Q: The target is a DUF669 domain-containing protein from Lactobacillus: MEEVFNDGIYECIVVATTVEKYKVTSKVTIILQIRDDITATELKNTNKIYAGYRLKLEYWQKKISHTFNINNFQYLCYACGLPEGVEINGINGLNDWLIGRQIRVMQHAEYSDYFGMRVNNIAPWKVYPTKYPNTELMKKYRTSLGLETS

The starting minibinder is: LKEKMEKFPELNEKYAKVYPEEGESEKSKELEKKVKKAYYILIRLMNGEHTEDDEKFLDKVFKEL

Modelled complex:
Amino acid sequence: MEEVFNDGIYECIVVATTVEKYKVTSKVTIILQIRDDITATELKNTNKIYAGYRLKLEYWQKKISHTFNINNFQYLCYACGLPEGVEINGINGLNDWLIGRQIRVMQHAEYSDYFGMRVNNIAPWKVYPTKYPNTELMKKYRTSLGLETS
Amino acid sequence: LKEKMEKFPELNEKYAKVYPEEGESEKSKELEKKVKKAYYILIRLMNGEHTEDDEKFLDKVFKEL
């Protein structure tokens, strides 16, 4: 575990989604990169210091390996700007849709019994629509990865 | 269900405004408890696993917005 970042609001872009399977649970982790394209006073102690560094959103689920359940990610998708009526098919569909999406999160370090120290933490309800949307940057990023067709 | 999905962001944004100004005050802690509970009730509601008490809690919390 690396540096503990300042508590506060971070403006991020989704760069990866991973799945880790355990005996009775699985963890879906959304990897966020802290954006470097925003100059705002409210972000002086967050984005300005930690631009390019990464944060994690973790979703712990039972039996995820048998059935993908989009319901556990509906609020995440809302915060990332999922339009009404767009269908997400499986964990791969979620990953393909999320990559490059912009999201605002509240990071508040918490004590980890496992690591014996405070670690970066973002509770799953502490995610919000970005206040600094940059559609051209998002589309350029997704196009470079083959995720946009037009 | 759709109405409740639209109300939750409103509740959660209320918390996001209170916490930075008040930190870990009793008001902030109480609001966070409501947001956390509402979040997980909403998940249960979408999965068809909710109780009548869950629905009453959401109705009460969203009515107070």
């Amino acid at each position: 575990m690396e540096e503990v970042f300042n508590d506060g609001i971070y403006e991020c872009i989704v760069v990866a989604t991973t799945v880790e399977k355990y005996k009775v649970t699985s963890k879906v982790t959304i990897i966020l990169q802290i954006r470097d394209d925003i100059t705002a006073t409210e972000l002086k102690n967050t984005n300005k210091i930690y631009a390019g560094y990464r944060l994690k959103l973790e979703y712990w689920q039972k039996k995820i390996s048998h059935t993908f359940n989009i319901n556990n990610f509906q609020y995440l998708c809302y915060a990332c700007g999922l339009p009404e009526g767009v269908e997400i098919n499986g964990i791969n569909g979620l990953n393909d849709w999320l990559i490059g999406r912009q999201i605002r999160v509240m990071q508040h370090a918490e004590y980890s019994d496992y690591f014996g120290m405070r670690v970066n933490n973002i509770a799953p309800w502490k995610v919000y629509p970005t206040k600094y949307p940059n559609t051209e940057l998002m589309k350029k990023y997704r196009t470079s990865l083959g995720l946009e067709t037009s | 269900l759709k109405e409740k999905m639209e109300k939750f962001p409103e509740l959660n944004e209320k918390y996001a405004k209170v916490y930075p100004e008040e930190g870990e005050s009793e008001k902030s802690k109480e609001l966070e408890k409501k947001v956390k509970k509402a979040y997980y009730i909403l998940i249960r509601l979408m999965n068809g696993e909710h109780t009548e008490d869950d629905e009453k809690f959401l109705d009460k919390v969203f009515k107070e917005l």

A: Every structure and outcome discussed here is computed, and none is measured in an experiment.

Q: What does F8L, in the binder's first helix, do?

A: F8L is computed to be unfavorable, so the starting design remains the current lead. Leucine still rests against target Y75, as phenylalanine does, and binder M5 and E6 pick up contacts nearby. However, binder N12 loses its hydrogen bond to Y75, and binder A16 loses touch with target Y128. The aromatic ring may help seat the whole helix.

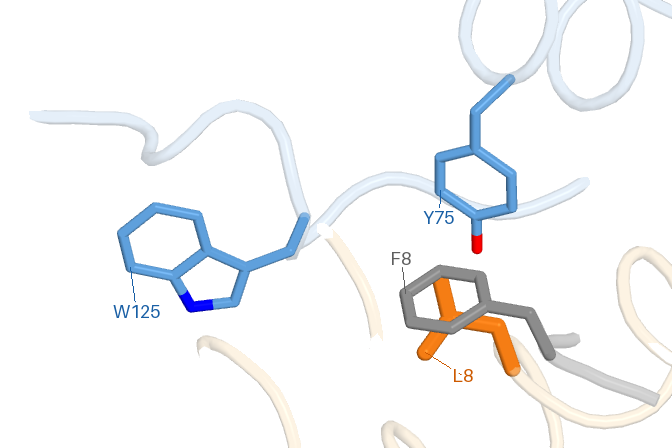
F8L beside target Y75 and W125, with the old side chain gray, the new one orange and target residues blue. Only one of the repeated predictions is pictured each time, with dashes for its possible hydrogen bonds; the text follows the consensus of the predictions, so the two can differ.

Q: What about Y39K, in the second helix?

A: This variant is predicted to bind far more weakly and is dropped. The tyrosine lies against target Y75, P124 and W125. With lysine, the binder cannot be placed reliably, so its new contacts are unknown. A flexible, charged side chain is probably a poor substitute for a broad aromatic face among these rings.

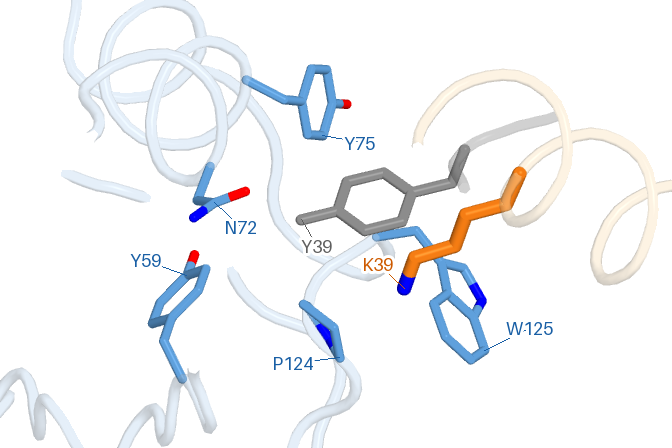
Y39K laid onto the earlier design's pose, with target Y59, N72, Y75, P124 and W125.

Q: How does P9V fare in the first helix?

A: The predicted effect is positive, and P9V becomes the current lead. Proline touches target Y75 and Y78, while valine here touches only Y78, so the contacts don't explain the gain. One possibility is a steadier helix, since valine restores the backbone hydrogen bond donor that proline lacks.

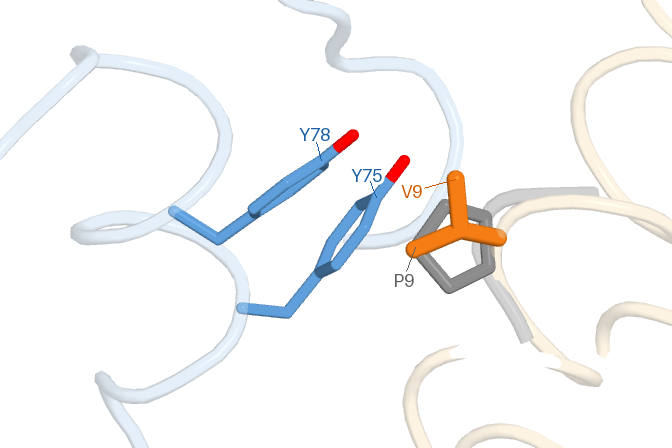
P9V with target Y75 and Y78.

Q: And A16K, further along that helix?

A: It is predicted to bind worse, so alanine stays. Lysine keeps alanine's contact with target Y128 but brings a positive charge close to target R104. Repulsion may contribute, as may the difficulty of fitting a long side chain where a methyl group sits.

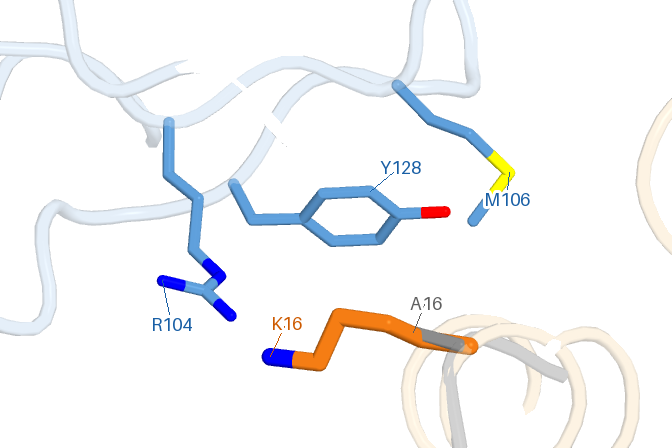
A16K with target R104, M106 and Y128.

Q: What happens with M5F, near the start of the first helix?

A: The variant is predicted to bind more tightly, and the current lead is now M5F+P9V. Methionine only grazes target Y75, whereas phenylalanine settles against target Q74, Y75 and Y78. Binder E32 also gains close contact with target K126. A flat, rigid ring likely covers this tyrosine-rich face of the target helix more fully.

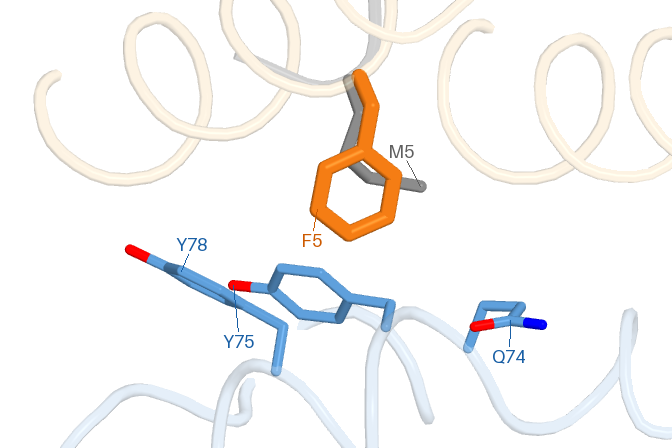
M5F with target Q74, Y75 and Y78.

Q: What does F5W do at the same position?

A: Its predicted effect is negative, and phenylalanine is kept. Tryptophan holds on to target Y75 but gives up Q74 and Y78. Its larger, fused ring system apparently cannot lie the same way, which suggests that shape matters here as well as aromatic character.

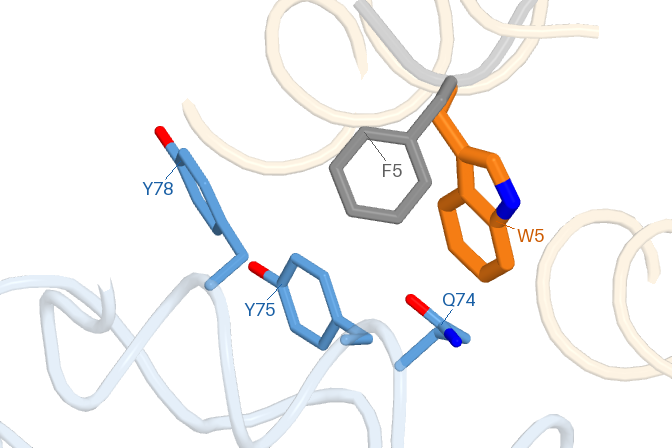
F5W with target Q74, Y75 and Y78.

Q: How about K60E, in the third helix?

A: K60E is computed to be neutral and is not adopted. Neither lysine nor glutamate makes lasting contact with the target, which probably explains why even a reversal of charge makes little difference.

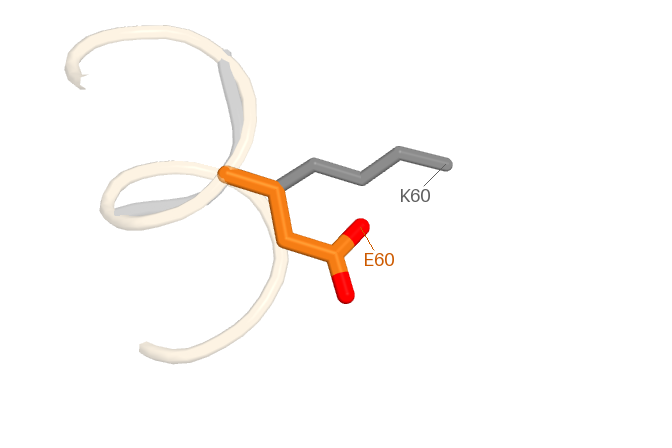
K60E, with no target residue near enough to be drawn.

Q: What comes of P20L, in the first helix?

A: P20L is computed to be favorable, making M5F+P9V+P20L the current lead. Proline has no consistent partner on the target, but leucine reaches I9 on a target strand. Elsewhere, binder V9 gains contact with target Y75 and P129, and binder K2 with target E84, while binder E32 fits less closely against target K126. The new hydrophobic contact plausibly helps, and removing proline may also let the helix settle differently.

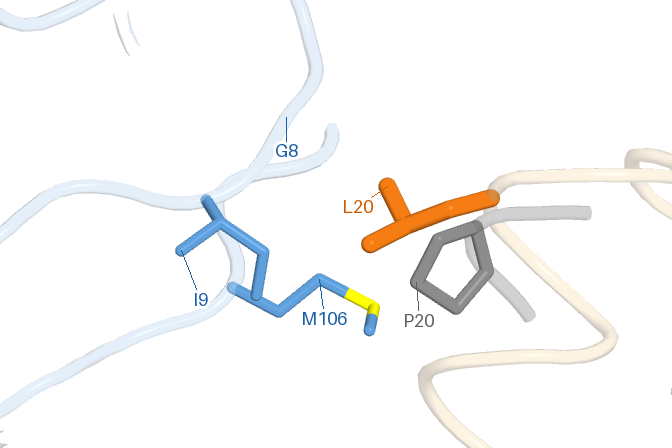
P20L with target G8, I9 and M106.

Q: And K36R, in the second helix?

A: Predicted binding is about the same, so lysine stays. Both side chains lie against target W125. Each is long and positively charged, and either seems able to offer that ring a similar surface.

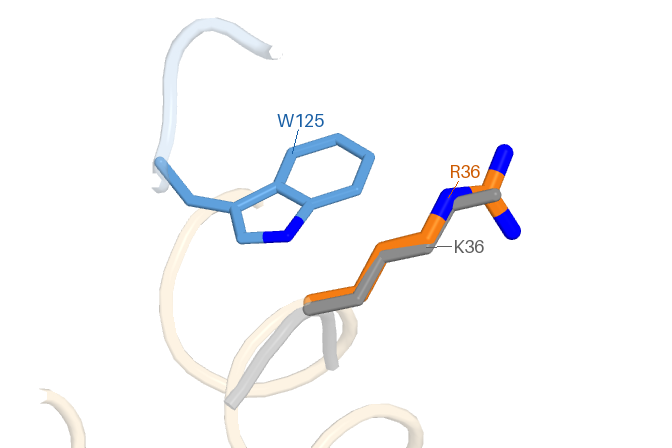
K36R with target W125.

Q: What does A16Y do in the first helix?

A: This variant is predicted to bind more weakly and is set aside. Tyrosine keeps the contact with target Y128, reaches target I9 and hydrogen bonds to target R104, while binder E24 gains a hydrogen bond to target H108. But binder E13 loses contact with Y128, and binder Y15 loses its hydrogen bond to target K126. The bulky ring may unsettle its neighbors at a cost its own contacts cannot repay.

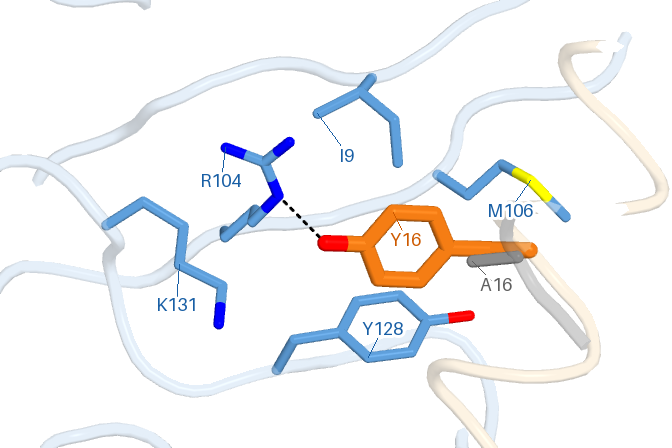
A16Y with target I9, R104, M106, Y128 and K131.

Q: And A16G?

A: The predicted effect is negative, so the current lead keeps alanine. Where alanine sits against target Y128, glycine only brushes that residue and target M106, although binder E24 again bonds to target H108. Glycine removes the methyl group and tends to loosen helices. Taken with lysine and tyrosine, this suggests the site suits a small side chain that favors a helix.

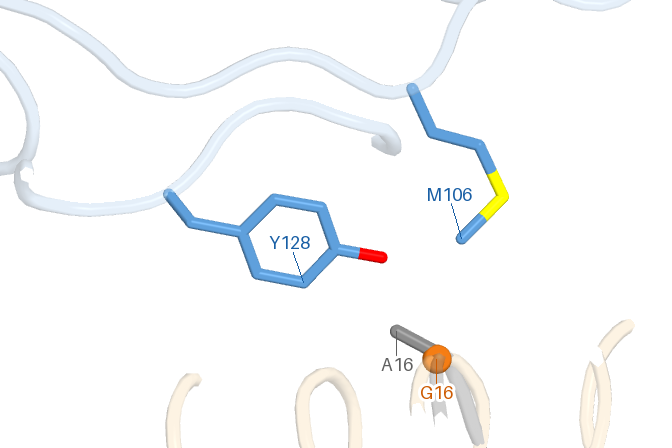
A16G with target M106 and Y128.

Q: How does L20M compare, in the same helix?

A: It is predicted to bind about equally well, and leucine is retained. Methionine preserves the contact with target I9 and adds neighboring G8, without a clear benefit. Either hydrophobic side chain appears adequate for this patch.

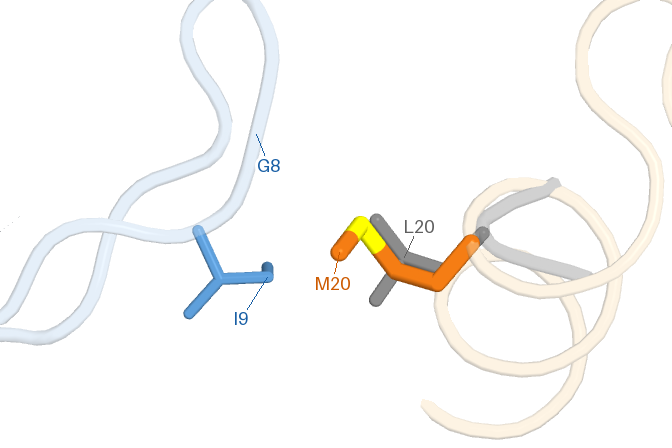
L20M with target G8 and I9.

Q: What about F5Y, back near the start of that helix?

A: The computed effect is neutral, so phenylalanine remains. Tyrosine covers the same target residues, Q74, Y75 and Y78. Binder E32 gains a hydrogen bond to target W125, while binder Y15 loses its bond to target K126 and binder I43 parts from target N72. The six-membered ring seems to be the useful feature, with the hydroxyl merely tolerated.

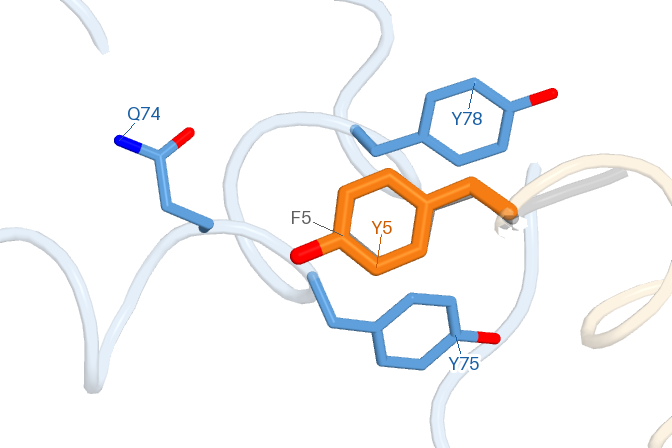
F5Y with target Q74, Y75 and Y78.

Q: What does L45M do in the second helix?

A: It leaves predicted binding essentially unchanged and is not carried forward. Neither leucine nor methionine engages the target consistently, so this exchange of similar hydrophobic residues presumably leaves the interface alone.

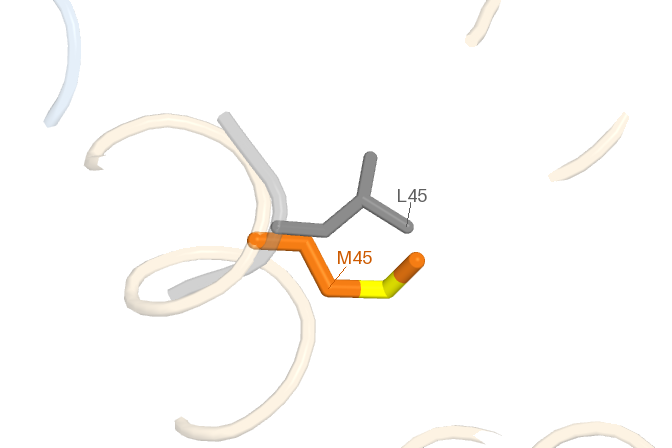
L45M, with no target residue close enough to show.

Q: And E6F, in the first helix?

A: E6F is computed to be neither favorable nor unfavorable, and glutamate stays. Phenylalanine leans on target Y78, which glutamate only skims, and binder E24 and E32 gain hydrogen bonds to target H108 and W125, respectively. Meanwhile, binder V9 loses target Y75 and P129, and binder K2 sits less snugly against target E84. The gains and losses may cancel.

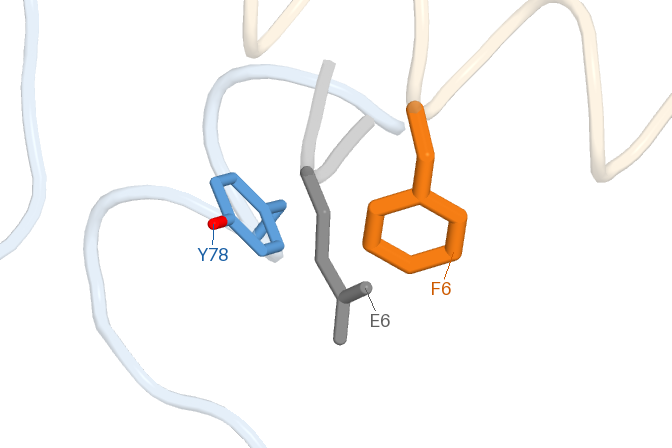
E6F with target Y78.

Q: How does V9M fare, a turn further along?

A: It is predicted to bind worse, so valine is kept. Valine touches target Y75, Y78 and P129, while methionine retains only the tyrosines. Close contacts also disappear between binder K2 and target E84, binder F5 and target Q74, and binder E13 and target Y128. The longer side chain may shift the helix away from a fit that compact valine allows.

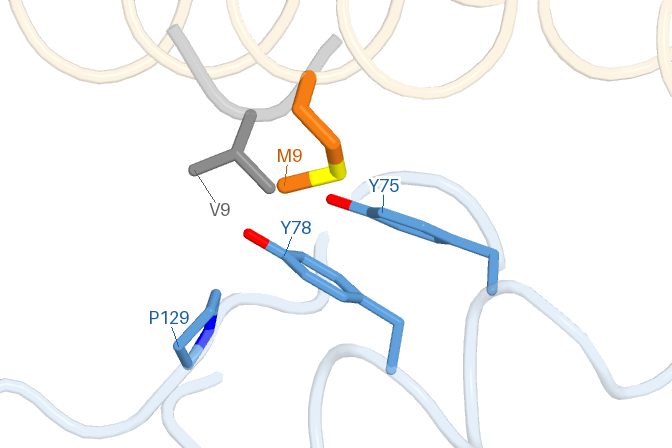
V9M with target Y75, Y78 and P129.

Q: What about K2H, at the beginning of the first helix?

A: No real change in binding is predicted, and the current lead stands. Lysine lies against target E84 and forms a salt bridge with it. Histidine still touches E84 and trades the salt bridge for contact with target Y78, perhaps a roughly even exchange.

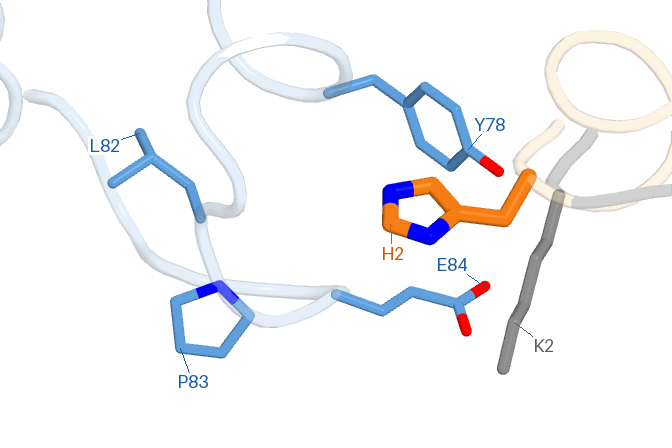
K2H with target Y78, L82, P83 and E84.

Q: Which design comes out best overall?

A: M5F+P9V+P20L, which is predicted to bind far better than the starting design and has a confidently modelled interface. Its sequence is: LKEKFEKFVELNEKYAKVYLEEGESEKSKELEKKVKKAYYILIRLMNGEHTEDDEKFLDKVFKEL

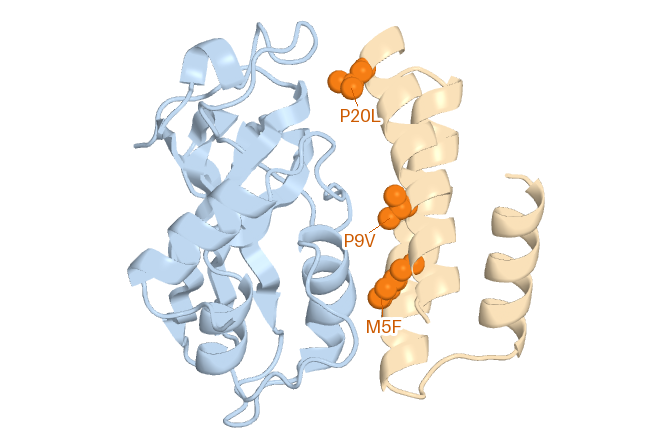
The whole final complex, with the target pale blue, the binder pale orange and the side chains of M5F+P9V+P20L as orange spheres.

Q: What does this target want from a binder?

A: The predictions favor a pair of helices covering the target's exposed aromatic and hydrophobic residues. On the binder's first helix, that means phenylalanine or tyrosine at position 5 against target Q74, Y75 and Y78, phenylalanine at 8 against Y75, and compact valine at 9 against Y75, Y78 and P129. Further along, they favor alanine at 16 against target Y128, and leucine or methionine at 20 against target I9. On the second helix, they strongly favor tyrosine over lysine at 39, among target Y75, P124 and W125.

Other modelled contacts complete the interface, though most are not probed by a replacement. Binder V35, K36 and Y40 surround target W125, while binder Y15 and Y19 cover target M106 and hydrogen bond to target K126 and H108, respectively. Binder N12 hydrogen bonds to target Y128 and the W125 backbone, and binder I43, M46 and N47 meet the target stretch from N69 to Q74. Salt bridges link binder K2, E13 and E32 to target E84, K131 and K126, in that order.

The replacements tried at binder positions 2, 6, 36, 45 and 60 make little computed difference. The predictions favor avoiding proline at 9 and 20, methionine at 5 and 9, tryptophan at 5, leucine at 8, and lysine, tyrosine or glycine at 16. Above all, they disfavor lysine in place of the aromatic ring at 39.